User: The target is a VOC family protein from a Dehalococcoidia bacterium, possibly just one domain of it. What site does this 64-residue minibinder cover?

Target: MPHHTEFYPMPMFPTLSVLDIGVSASWYTEQVGFSRVFAIPGTGGEVALEHLSWNKYADLLLVPETSAPYPVQAKGKGISLSFLAQTETIDDMAARLEANGVEIAEGPVNRPWNTRDIVIIDPDGFRLIFFEPIDISRTFEDVIEQSSGQR

Starting binder: SETQKRIEYLKENAESEKLFDYDGGYGYPNIERIYKFIKREFPELTNEEIADLIVKVLAAAQSQ

Predicted structure:
């Protein structure tokens, strides 16, 4: 049988355990700009799973914290999720987020690895980075030299 | 386990039931279609159990 149709699914699909899916889904879509793709209703009237999308292949699943298989205290610690800002500049995005009441935790700032970033924190404390390339004409060698500092 | 059997069943039917949309060389999971397929094939599962199965299926996705 040909193996082309068995090719691996998209490389990343994070699942976030959240305290209140309704609050989080509204924050992501209404304040930040994610799209709602699909939701599974739960038996108690709350959502059992929400599928959100930032852009093609940049999706999230939200699930209730009560179904998380790991300790709440360790939730998301040491992890950041990075998203490419394709439809607006980072400066325009930062202004829009502030107008929507979203606090910018870091940036806008130019990083040594040739991106301009902002960082926001979701309602549960998950760290989200949005970025754009600064200068796409630079070579990989040029970026590495700058990141290694001055001589 | 019963969950592992259900995961394997989903993998076996993924192509014929178009549970993933092929675009740019990657299979993008169609969560709605996967939900409807599970609900049809395992009508004993609650929506919470279906949501849990979906998360596990995506976490278990590997080369075949």
């Amino acid at each position: 049988m040909p193996h082309h149709t068995e090719f691996y699914p998209m490389p990343m699909f994070p699942t976030l355990s959240v305290l209140d899916i309704g609050v989080s889904a509204s924050w992501y879509t209404e304040q930040v700009g994610f799209s709602r793709v699909f939701a599974i209703p739960g038996t108690g009237g709350e959502v059992a799973l929400e599928h959100l999308s930032w852009n093609k292949y940049a999706d999230l699943l939200l699930v209730p914290e009560t179904s998380a298989p790991y300790p709440v205290q360790a939730k998301g610690k040491g992890i950041s999720l990075s998203f490419l800002a394709q439809t607006e500049t980072i400066d325009d995005m930062a202004a829009r987020l502030e107008a929507n009441g979203v606090e910018i935790a870091e940036g806008p700032v130019n990083r040594p690895w040739n991106t301009r970033d902002i960082v926001i924190i979701d309602p549960d404390g998950f760290r989200l980075i949005f970025f754009e390339p600064i200068d796409i004409s630079r070579t990989f060698e040029d970026v590495i030299e700058q990141s290694s500092g001055q001589r | 386990s019963e969950t592992q059997k259900r995961i394997e069943y989903l993998k076996e039917n993924a192509e014929s039931e178009k549970l993933f949309d092929y675009d740019g060389g990657y299979g993008y999971p169609n969560i709605e279609r996967i939900y409807k397929f599970i609900k049809r094939e395992f009508p004993e599962l609650t929506n919470e159990e279906i949501a849990d199965l979906i998360v596990k299926v995506l976490a278990a996705a590997q080369s075949q």

Reply: The site combines a loop rich in aromatics and prolines, target Y8 to F13, with strands carrying F38, L49, H51 and L61 and loops around T43 and Y57. The binder meets it with its second and third helices and the loop containing Y28. All structures and binding outcomes here come from computation, not measurement.

User: What does the substitution E32D do?

Reply: The modelled interaction stays about the same. In the binder's second helix, the shorter aspartate keeps the charge and rests against target F38 as glutamate does. The starting sequence remains the working design.

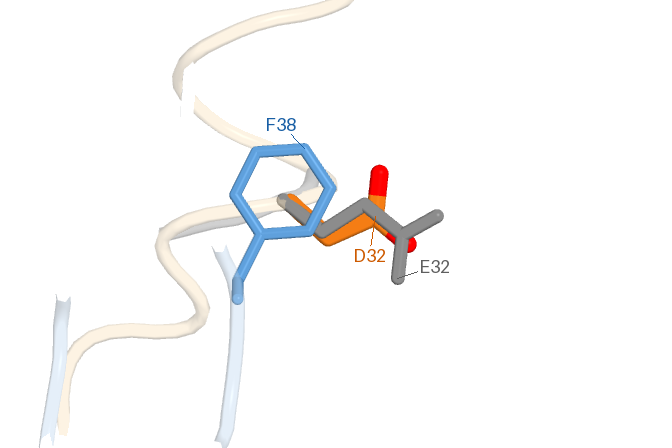
E32D beside target F38, with the old side chain gray, the new one orange and target residues blue. The close-ups each come from a single predicted structure, whose polar contacts are dashed; the text counts only contacts that most of the models share.

User: And I31A with E48D?

Reply: The modelled interaction gets much weaker, and no reliable binding position emerges. Beforehand, binder I31 nestles against target F13, H51 and L61, while E48, in the third helix, hydrogen-bonds to target T43. Shorter side chains may fall short of both patches, but neither substitution can be singled out.

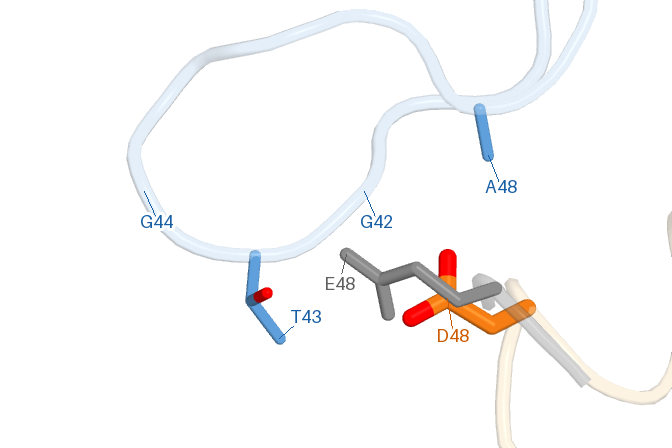
E48D with target G42, T43, G44 and A48.

User: What about E2L with G24I?

Reply: This pair strengthens the modelled interaction and becomes the working design. In the binder's loop, glycine 24 only grazes target Y57, whereas isoleucine lays a hydrophobic side chain against it. Binder I54 also gains contact with target L49, though D23 loses its backbone hydrogen bond to Y57. Position 2 has no lasting contact either way, so G24I is the likelier contributor, without being isolated.

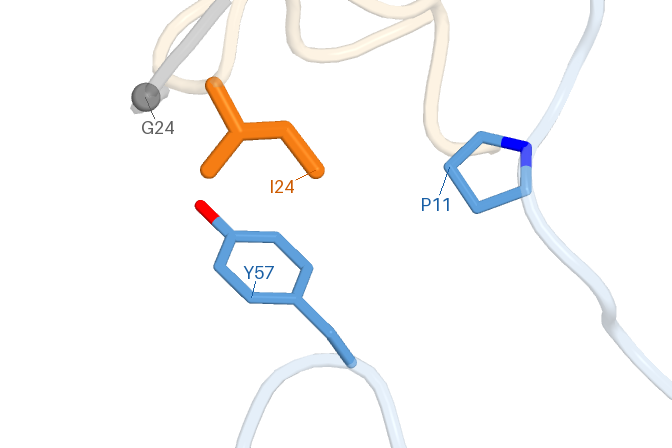
G24I with target P11 and Y57.

User: How does I31L with Q64L compare?

Reply: The modelled interaction weakens, so the candidate is dropped. Leucine 31 keeps target H51 but trades F13 and L61 for F38, suggesting that side-chain shape matters even at equal size. At the binder's tip, position 64 loses its faint touch on target F7 and P9.

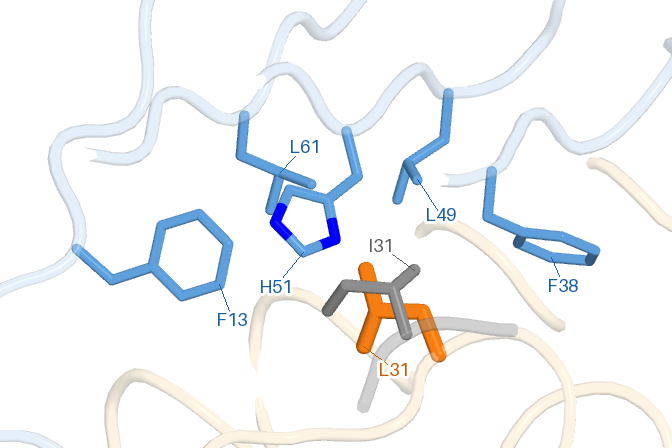
I31L among target F13, F38, L49, H51 and L61.

User: What happens with V55S and Q62I?

Reply: The result is a much weaker modelled interaction. In the third helix, valine 55 sits against target T15, while the smaller, polar serine only skims L49 and V63. Position 62 moves from target M10 to F13, and binder Y28 does the reverse. Lost hydrophobic packing could explain the decline, which new backbone hydrogen bonds from binder G27 do not offset.

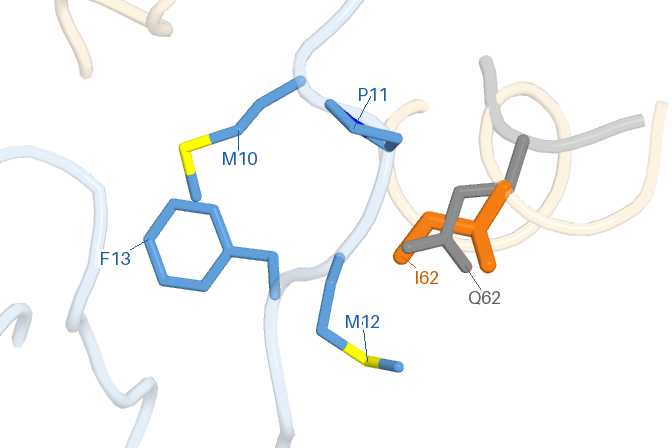
Q62I with target M10, P11, M12 and F13.

User: And D23E with I54L?

Reply: Together they weaken the modelled interaction. In the working design, loop residue D23 hardly reaches target Y57; the longer glutamate hydrogen-bonds to it and forms a salt bridge with target K56. However, position 54 loosens its hold on target L49, and binder L58 loses F13. The polar gains may be worth less than that packing.

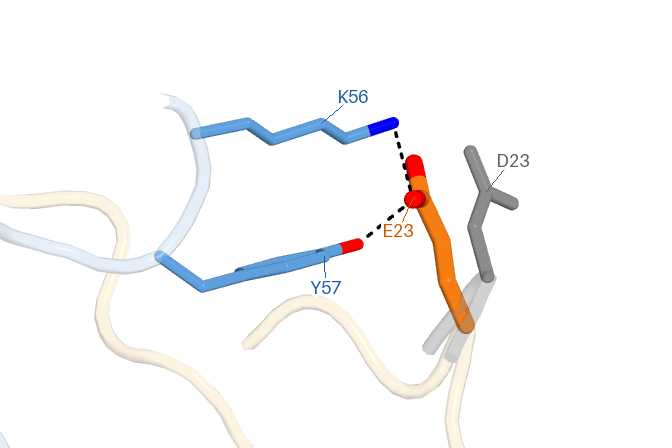
D23E with target K56 and Y57.

User: What does L58D do alone?

Reply: It makes the modelled interaction far weaker. From the third helix, leucine fits against target M10, F13 and L61, while aspartate merely brushes F13 and T15. Binder I24 and Y28 lose contacts too. This patch probably needs a nonpolar partner, since burying a charge there means shedding water with little in return.

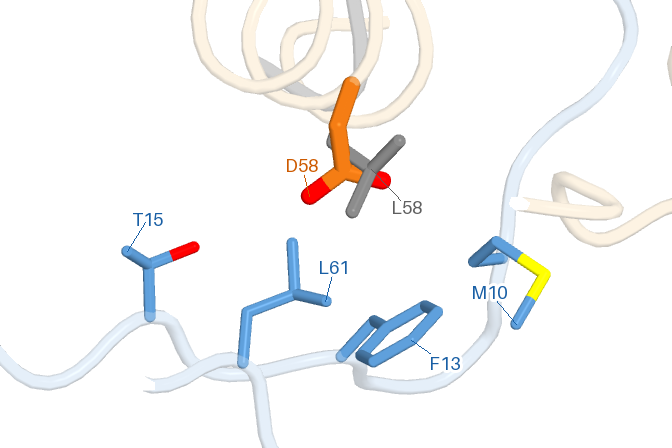
L58D among target M10, F13, T15 and L61.

User: How do I31D and E48R fare?

Reply: The modelled interaction comes out weaker. Aspartate 31 hydrogen-bonds to target H51 and meets F38, but gives up F13 and L61. Arginine 48 loses glutamate's hydrogen bonds to target T43 and only skims A48 and P64. Either loss could be responsible.

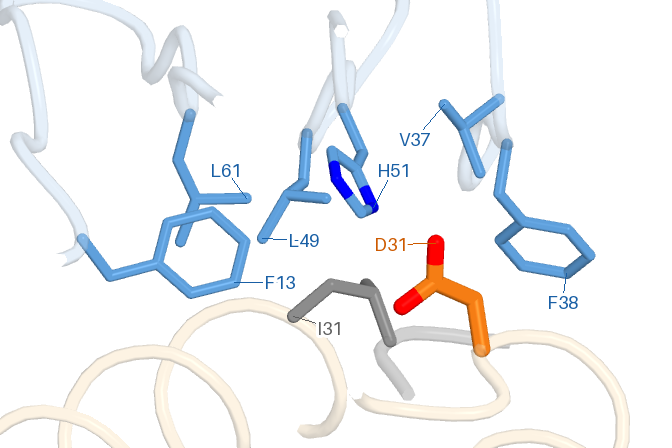
I31D with target F13, V37, F38, L49, H51 and L61.

User: What about E15D?

Reply: This candidate's modelled interaction is weaker. Glutamate 15, in the first helix, just brushes target E6, and aspartate makes no lasting contact, which explains little. Binder I54 and L58 lose packing on target L49 and F13, so the effect may be indirect, perhaps because aspartate suits helices less well.

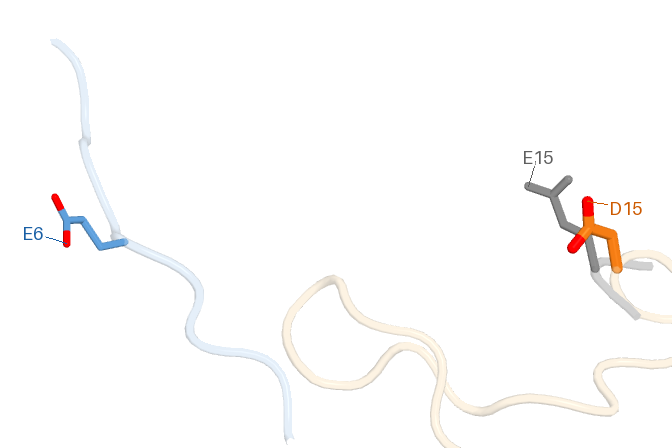
E15D near target E6.

User: And A61E with Q62N?

Reply: The modelled interaction weakens sharply. Near the end of the third helix, binder A61 touches target F7 and shares a backbone hydrogen bond with M10, against which Q62 also rests. Neither replacement keeps a stable contact. These more polar residues may suit the hydrophobic loop poorly.

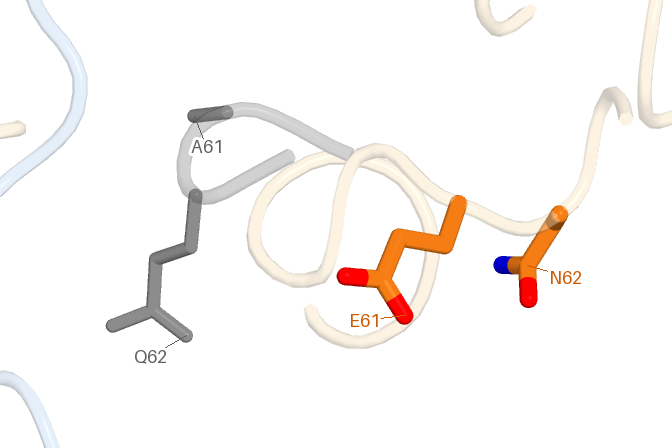
A61E and Q62N, with the old binder overlaid on the new pose and no target residue close enough to draw.

User: What does A61V do by itself?

Reply: It gives a weaker modelled interaction. Valine meets target P9, but loses alanine's contact with F7 and its backbone hydrogen bond to M10. A small side chain probably lets the two backbones approach closely.

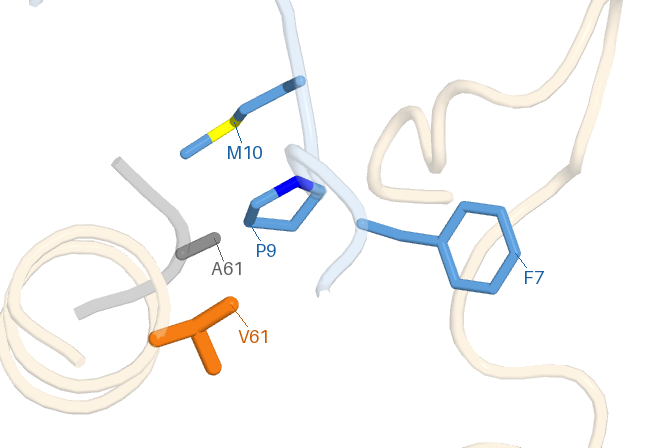
A61V with target F7, P9 and M10.

User: What about G27W with A61S?

Reply: Here the modelled interaction is much weaker. Glycine 27, in the binder's loop, lightly touches target Y8 through P11. Tryptophan lies against E6 and P9 and forms a backbone hydrogen bond with M10, but binder Y28 loses F13 and D59. Serine 61 holds none of alanine's contacts. The large ring may displace the loop, although serine could also be responsible.

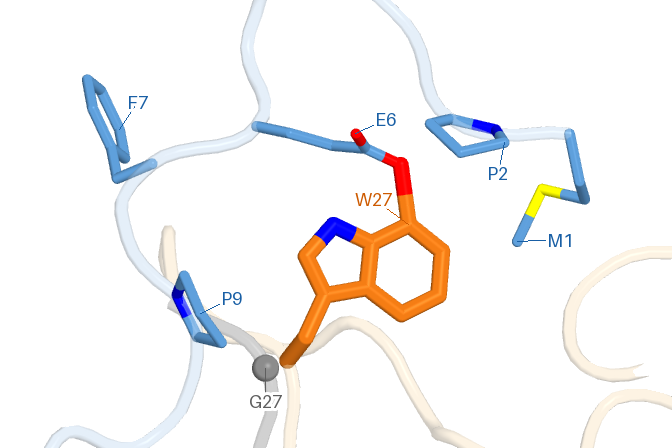
G27W with target M1, P2, E6, F7 and P9.

User: And G27L with Q64R?

Reply: The modelled interaction falls off steeply, leaving no trustworthy placement of the binder. Both original residues lightly touch the target around P9. Crowding there is possible, but there are no dependable new contacts to judge by.

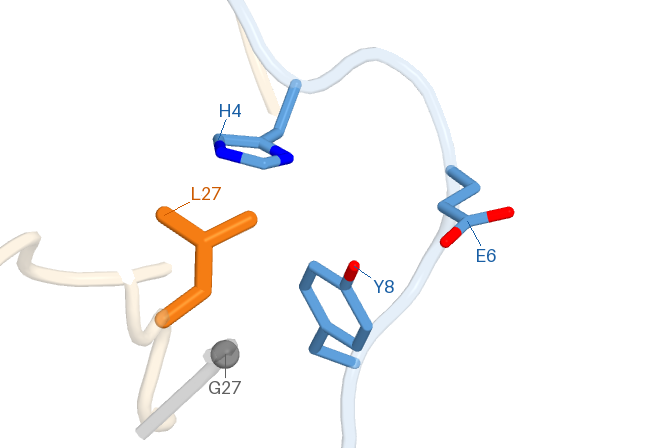
G27L with target H4, E6 and Y8.

User: How about K11R with Y28R?

Reply: The pair leaves the modelled interaction far weaker, and the binder shifts. Tyrosine 28 fits against target P11, F13, Y57 and D59, hydrogen-bonding to the last two. Arginine forms a salt bridge with D59 and reaches Y8, M10 and H51, but abandons P11, F13 and Y57. Position 11, in the first helix, loses target F7. Charge pairing seems a poor replacement for the ring, though the substitutions are not separated.

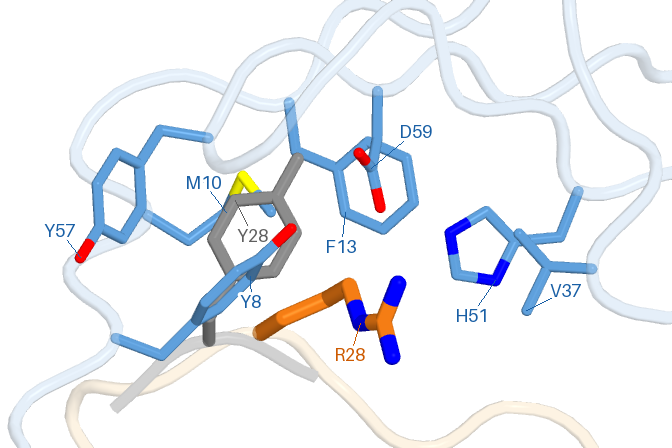
Y28R with target Y8, M10, F13, V37, H51, Y57 and D59.

User: What happens with A61L and Q62T?

Reply: A much weaker modelled interaction follows. Leucine 61 contacts target F7 and P9 but lacks the backbone hydrogen bond to M10, and threonine 62 only grazes P9 and M10. Binder I24, Y28 and I54 also lose packing, consistent with extra bulk at 61 unsettling the fit.

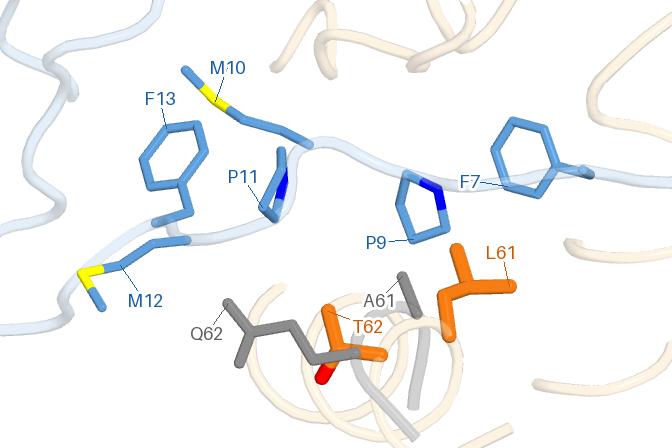
A61L and Q62T with target F7 and P9 through F13.

User: And E12Q with N30D?

Reply: The modelled interaction gets stronger, and both substitutions join the working design. Neither position 12, in the first helix, nor 30, in the loop, holds a contact with the target before or after, so contacts do not explain the gain.

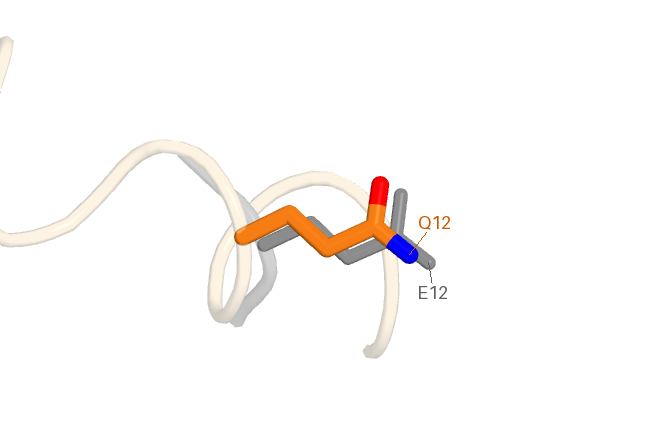
E12Q, with no target residue close enough to draw.

User: What does G27P do?

Reply: It strengthens the modelled interaction and is carried forward. Where glycine only skims the target's loop, proline sits against F7, Y8, P9 and M10, though binder Q64 loses P9. The compact ring probably adds nonpolar surface while stiffening the binder's loop.

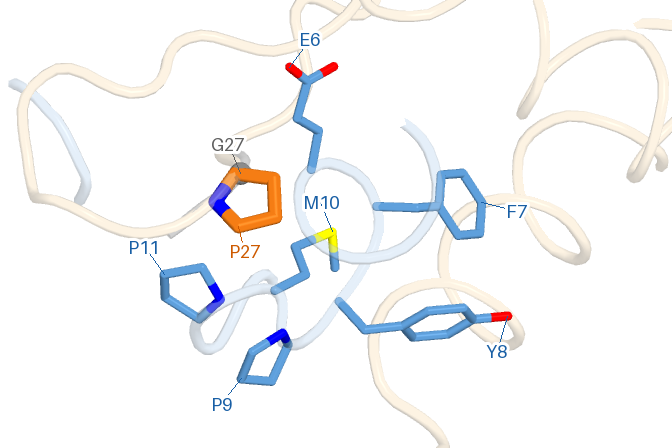
G27P with target E6 through P11.

User: Which design is best overall, and what does this target want?

Reply: The best carries E2L, E12Q, G24I, G27P and N30D, and its modelled interaction is much stronger than at the start.

Final binder: SLTQKRIEYLKQNAESEKLFDYDIGYPYPDIERIYKFIKREFPELTNEEIADLIVKVLAAAQSQ

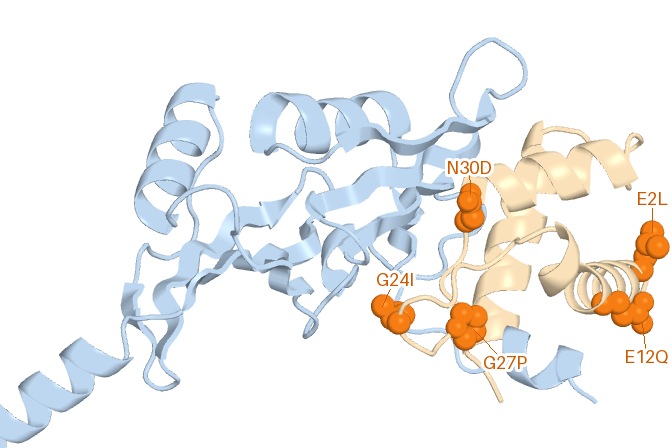
The final complex, with the target pale blue, the binder pale orange and side chains that differ from the start as orange spheres.

The predictions favor hydrophobic packing around target M10, F13 and L61, supplied by binder Y28, P29, I31 and L58, with Y28 also hydrogen-bonding to target D59. They favor compact proline at binder position 27 and small alanine at 61 against the target's F7 to M10 stretch, and probably isoleucine at 24 against Y57. Binder I54 on target L49 and E48 hydrogen-bonding to target T43 look worth keeping, while position 32 accepts either acidic residue.

They disfavor a charge at binder position 58 and anything larger than alanine at 61. Less certainly, since these substitutions come in pairs, they argue against bulky residues at 27, replacing Y28 or I31, and trading hydrophobic packing for a salt bridge.